The target was a bacterial GCN5-related N-acetyltransferase.

Target sequence: MIETNNLQLLPVERIHVEAFLRNKSELAAILNVVVPNSWPHFPEAFSIPADESCESNPPPTDWHSYFFIHPKNEVLVGNGGFKGSPDESGTVEIGYEIASEYWNRGFATEVVQGMIDYAFAHEEVKAVIAHTLAEKNASNRVLQKVGMKFIAEVGDPEEGKIWRWQITRDEYHPT

Starting binder sequence: MRRAEVRALGREDGRYLLRLTVLDGGRPSPYAMARLSPAALEAFGLDELSPDDPRAVPISVATLRAIAERSRARFFRQRQ

All structures and binding effects described here were predicted computationally rather than measured.

## Variant 1: positions 12, 32 and 33

The binder's glutamate 12 was changed to valine, alanine 32 to aspartate and methionine 33 to glycine. Glu12 had grazed the target's His41, while Ala32 and Met33, on a binder strand, had rested against Ser47 and against Leu21 and Pro43, respectively.

Predicted binding was far weaker, and the starting design remained the incumbent. No reliable pose emerged. Lost hydrophobic packing or a poorly accommodated charge may have contributed.

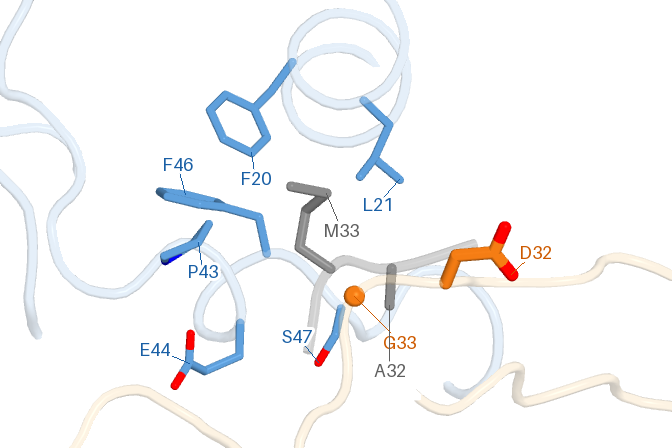
Met33 to glycine and Ala32 to aspartate near target Leu21, Pro43 and Ser47, with old side chains gray, new ones orange and target residues blue. Only one of the repeated predictions is pictured each time, with dashes for its possible hydrogen bonds; the text counts only contacts that most of the models share.

## Variant 2: positions 37, 77 and 80

Serine 37 became tyrosine, arginine 77 asparagine and glutamine 80 glutamate. On the target, Ser37 had hydrogen-bonded to Glu158 and Arg77 had touched Phe42. Gln80 had packed against Ile98 and Trp103 and bonded to Tyr96, Asn104 and Ser139.

Predicted binding hardly changed, so the incumbent stayed. Tyr37 only brushed the target and Glu80 kept just Asn104, but Asn77 reached Tyr96 and Ser139, perhaps offsetting the losses.

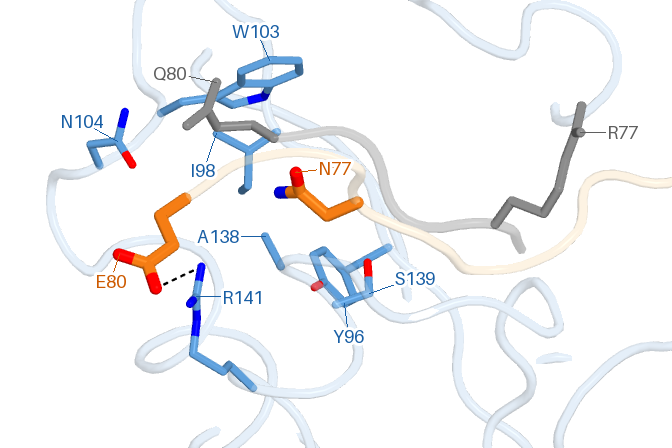
Gln80 to glutamate and Arg77 to asparagine near target Tyr96, Asn104 and Ser139, with the old binder overlaid on the new pose.

## Variant 3: position 70

Arginine 70, which formed a salt bridge from a binder helix to the target's Glu158, was mutated to asparagine.

The incumbent was retained, as predicted binding was similar. Asn70 made no lasting contact, suggesting that the bridge was dispensable, perhaps because the binder's Arg15 also paired with Glu158.

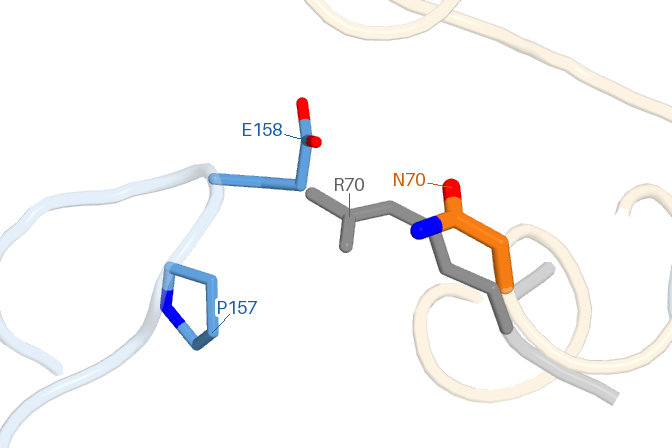
Arg70 to asparagine beside target Pro157 and Glu158.

## Variant 4: position 30

The mutation was proline 30 to alanine, at a strand residue lying against the target's Leu21.

Predicted binding weakened, and the variant was dropped. It could not be placed with confidence. Proline's ring both supplies nonpolar surface and restrains the backbone, and either role may have mattered.

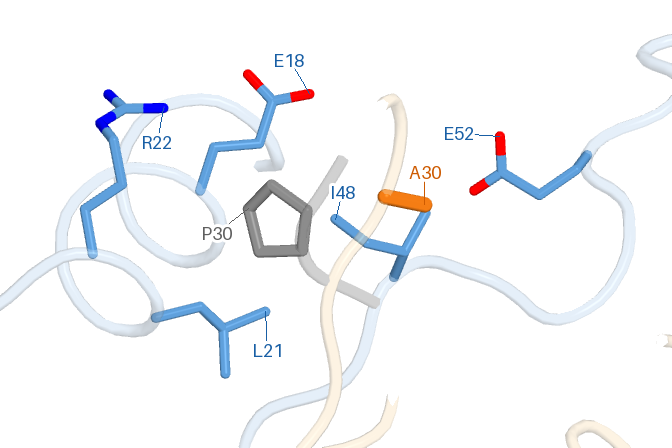
Pro30 to alanine near target Leu21 and Ile48, with the variant overlaid on the earlier pose.

## Variant 5: position 19

Arginine 19, a strand residue in glancing contact with the target's Leu21, was changed to lysine.

This left predicted binding about level and the incumbent in place. Lys19 kept both the charge and the marginal contact, which probably explained the indifference.

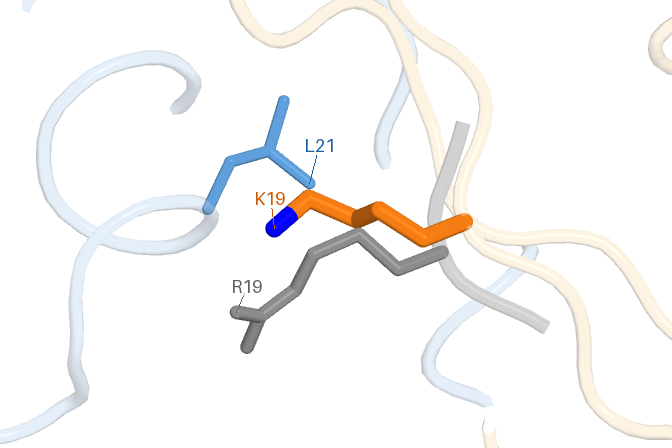
Arg19 to lysine beside target Leu21.

## Variant 6: position 75

Phenylalanine 75 was changed to tryptophan. This helix residue had packed against the target's Ala45.

Predicted binding was essentially unaltered, and the mutation was not kept. Trp75 touched Phe42, Gly80, Lys83 and Gly95 as well as Ala45. The site apparently had room for a larger ring without rewarding it.

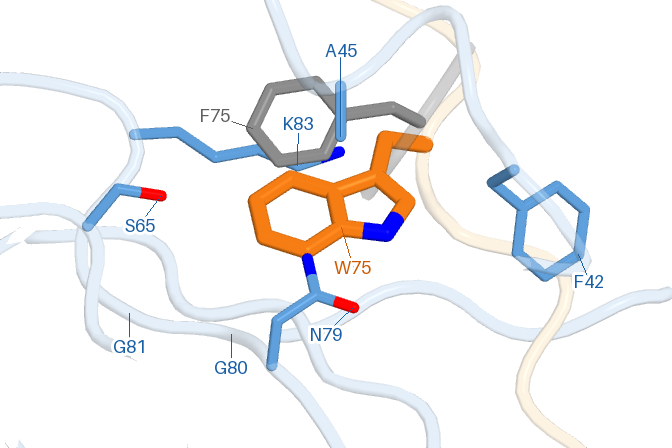
Phe75 to tryptophan among target Phe42, Ala45, Gly80 and Lys83.

## Variant 7: position 79

In the binder's tail, arginine 79 was mutated to histidine. It had contacted the target's His41, Phe42, Glu97 and Trp103 and paired backbones with Tyr96 and Ile98.

Predicted binding was stronger, and this variant became the incumbent. His79 lay against Gly95 and Tyr96 and hydrogen-bonded to the backbones of Tyr96 and His131. The binder's Arg77 now paired backbones with target Leu133 and reached Asp156. The compact ring may have let the whole tail settle more favorably.

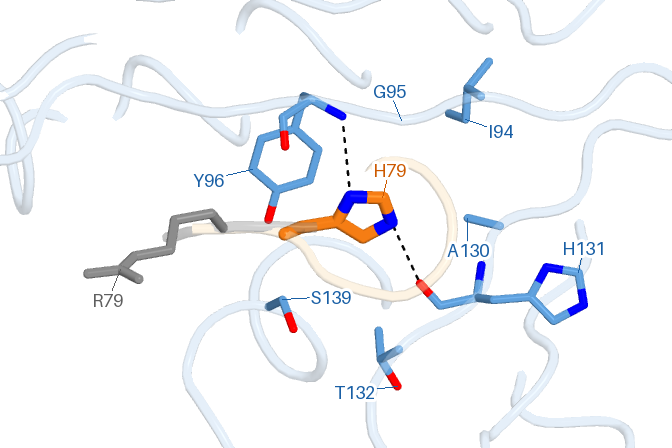
Arg79 to histidine near target Gly95, Tyr96 and His131.

## Variant 8: positions 2, 72 and 77

Arginine 2 became isoleucine, arginine 72 tyrosine and arginine 77 glutamine. Arg2 had formed a salt bridge with target Glu52, and Arg72 had skimmed Ala45 and nearby residues. Arg77 had bridged to Asp156, touched Ile162 and bonded to the Leu133 backbone.

With no appreciable change in predicted binding, the incumbent stood. Ile2 lost contact, Tyr72 packed against Ala45, and Gln77 hydrogen-bonded to Asp156 while still touching Ile162. A neutral polar group seemed adequate at 77, although compensation remained possible.

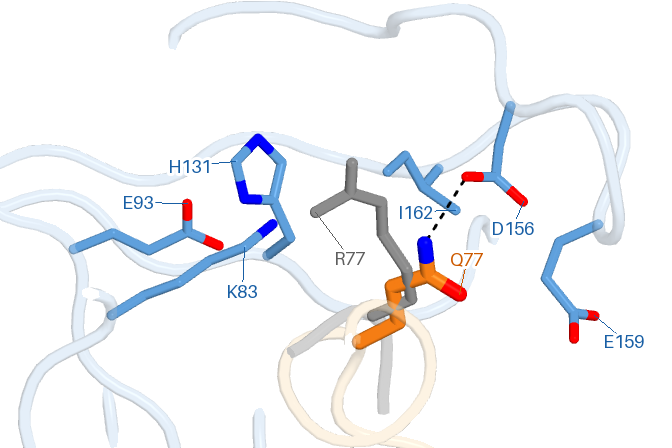
Arg77 to glutamine near target Asp156 and Ile162.

## Variant 9: positions 19, 76 and 77

This variant combined arginine 19 to lysine, phenylalanine 76 to glutamate and arginine 77 to tyrosine. Arg19 had bonded to the target's Leu21 backbone, and Phe76 had nestled against Phe82, Lys83, Ile94 and Gly95. Arg77 had engaged Leu133, Asp156 and Ile162.

Predicted binding fell sharply, and the variant was discarded. The pose shifted: Lys19 kept its bond and Tyr77 hydrogen-bonded to Asp156, but Glu76 touched only Lys83. A carboxylate plausibly suited this largely nonpolar patch poorly.

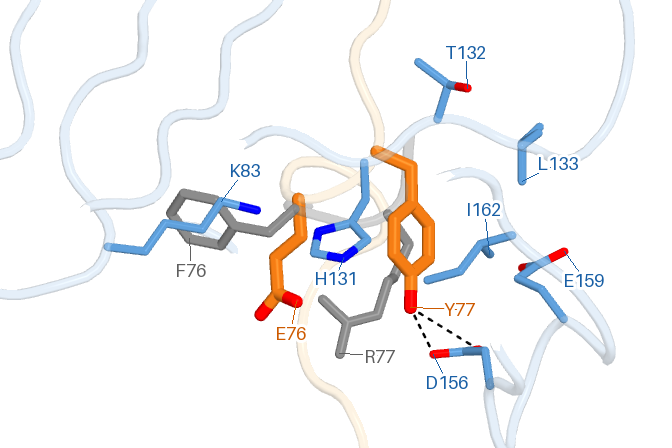
Arg77 to tyrosine and Phe76 to glutamate near target Lys83, Asp156 and Ile162.

## Variant 10: position 77

Arginine 77 to tyrosine was tested alone, again replacing the contact with target Leu133, Asp156 and Ile162.

Predicted binding matched that of the incumbent, which stayed. Tyr77 preserved the Leu133 backbone bond, hydrogen-bonded to Asp156 and packed against His131, Glu159 and Ile162. With Lys19 also tolerated earlier, Glu76 became the likeliest cause of the previous loss.

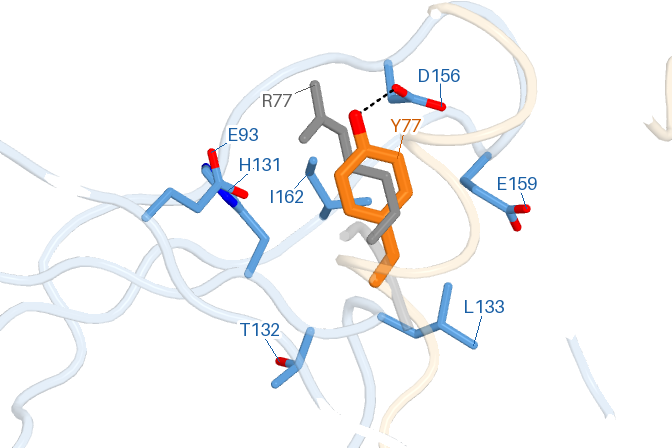
Arg77 to tyrosine among target His131, Leu133, Asp156 and Ile162.

## Variant 11: positions 31, 32 and 34

Tyrosine 31 became phenylalanine, alanine 32 aspartate and alanine 34 asparagine. Tyr31 had packed and paired backbones with target Ile48, Ala32 had touched Ser47, and Ala34 had barely reached Glu44.

Much weaker predicted binding ruled this variant out. No dependable pose was found. Asp32, shared with variant 1, was a suspect because aspartate is charged and favors strands poorly, but it was never tested alone.

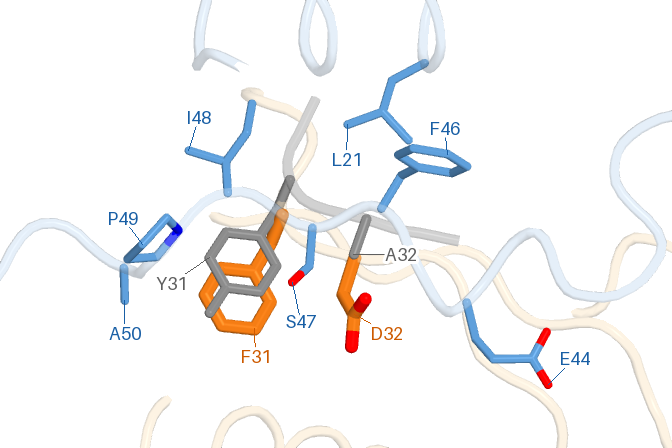
Tyr31 to phenylalanine and Ala32 to aspartate beside target Ser47 and Ile48.

## Variant 12: positions 30, 75 and 77

The mutations were proline 30 to glutamine, phenylalanine 75 to glutamine and arginine 77 to histidine. Pro30 had touched target Leu21, and Phe75 now sat among Phe42, Ala45, Gly80 and residues 95 to 97. Arg77 had contacted Leu133, Asp156 and Ile162.

The incumbent held, since predicted binding was far weaker. The complex was too uncertain to interpret, though losing the proline and the aromatic ring could each have hurt.

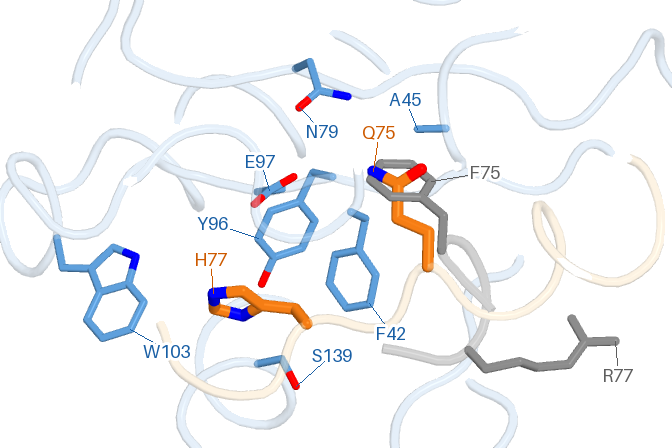
Arg77 to histidine and Phe75 to glutamine near target Phe42, Ala45 and Tyr96, with the variant overlaid on the earlier pose.

## Variant 13: positions 29, 33 and 78

Serine 29 became arginine, methionine 33 leucine and glutamine 78 asparagine. Ser29 had lacked a steady contact, and Met33 had touched target Pro43. Gln78 had packed against Phe42 and Leu133 and bonded to Glu159.

Predicted binding strengthened, and all three mutations entered the incumbent. Leu33 reached both Leu21 and Pro43. Asn78 hydrogen-bonded to the backbones of Ile94, Tyr96 and His131, while the binder's His79 moved onto Phe42 and Leu133. These gains may have outweighed placing Arg29 near the target's like-charged Arg14, but no mutation could be credited individually.

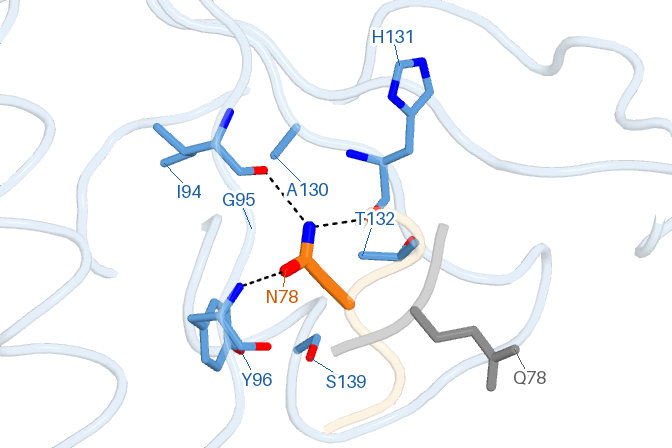
Gln78 to asparagine near target Ile94, Tyr96 and His131.

## Variant 14: position 31

Tyrosine 31 was changed to valine. It had paired backbones with target Ile48 and packed against Ile48, Pro49 and Ala50.

The result was stronger predicted binding and a new incumbent. Val31 kept only the Ile48 interactions, so the contacts did not readily explain the gain. Valine's preference for strands may have steadied the backbone pairing.

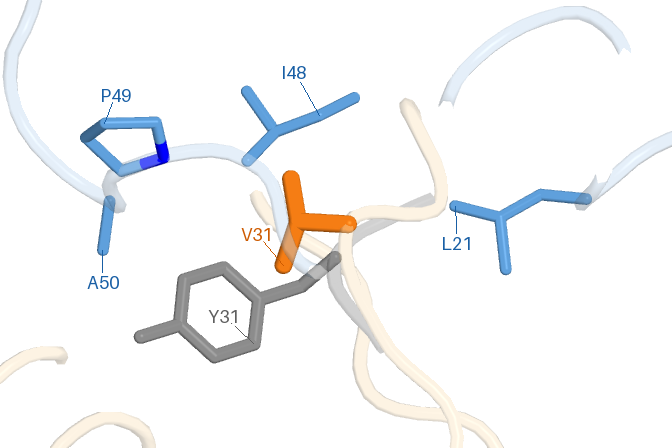
Tyr31 to valine beside target Ile48, Pro49 and Ala50.

## Variant 15: position 30

Proline 30, now only brushing the target's Leu21 and Ile48, was mutated to glutamine.

Binding was predicted to be weaker, and proline was retained. Gln30 did pack against Leu21, while the binder's Arg2 and Arg72 lost hydrogen bonds elsewhere. Together with the alanine result, this suggested that proline mattered more for backbone shape than for contact.

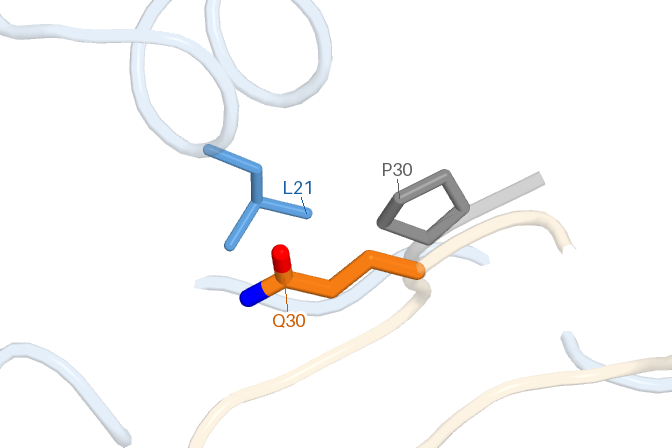
Pro30 to glutamine beside target Leu21.

## The resulting design

Variant 14 was the best overall, carrying Arg29, Val31, Leu33, Asn78 and His79. Its complex was confidently modelled, and its predicted binding was far stronger than the starting design's.

Final binder sequence: MRRAEVRALGREDGRYLLRLTVLDGGRPRPVALARLSPAALEAFGLDELSPDDPRAVPISVATLRAIAERSRARFFRNHQ

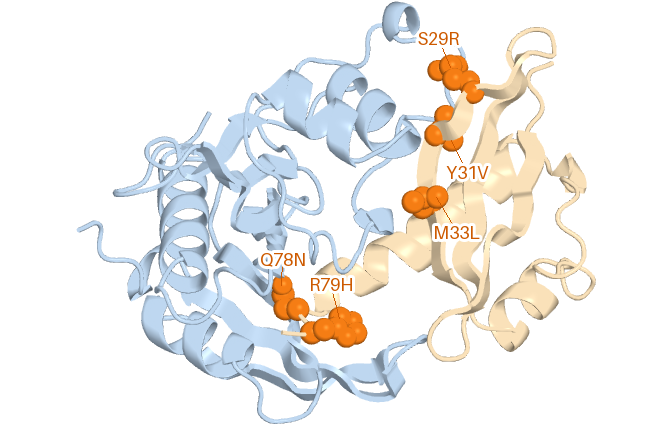
The final complex, with the target pale blue, the binder pale orange and mutated side chains as orange spheres.

Two binder segments carried the modelled interface. Along the strand facing target Leu21, Pro43, Ser47 and Ile48, the predictions favored proline at 30, valine over tyrosine at 31, alanine at 32 and a hydrophobic residue at 33. In the helix and tail, they favored aromatic rings at 75 and 76, against target Phe42 and Phe82 respectively. Position 77 accepted several side chains able to hydrogen-bond to Asp156. Compact polar residues suited 78 and 79, with asparagine bonding to the target backbone and histidine packing against Phe42 and Leu133.

The Arg70 salt bridge appeared optional, and extra bulk at 75 brought no predicted benefit. The predictions argued against replacing Pro30 and, less certainly because these mutations came in groups, against acidic residues at 32 or 76, glycine at 33 and glutamine at 75.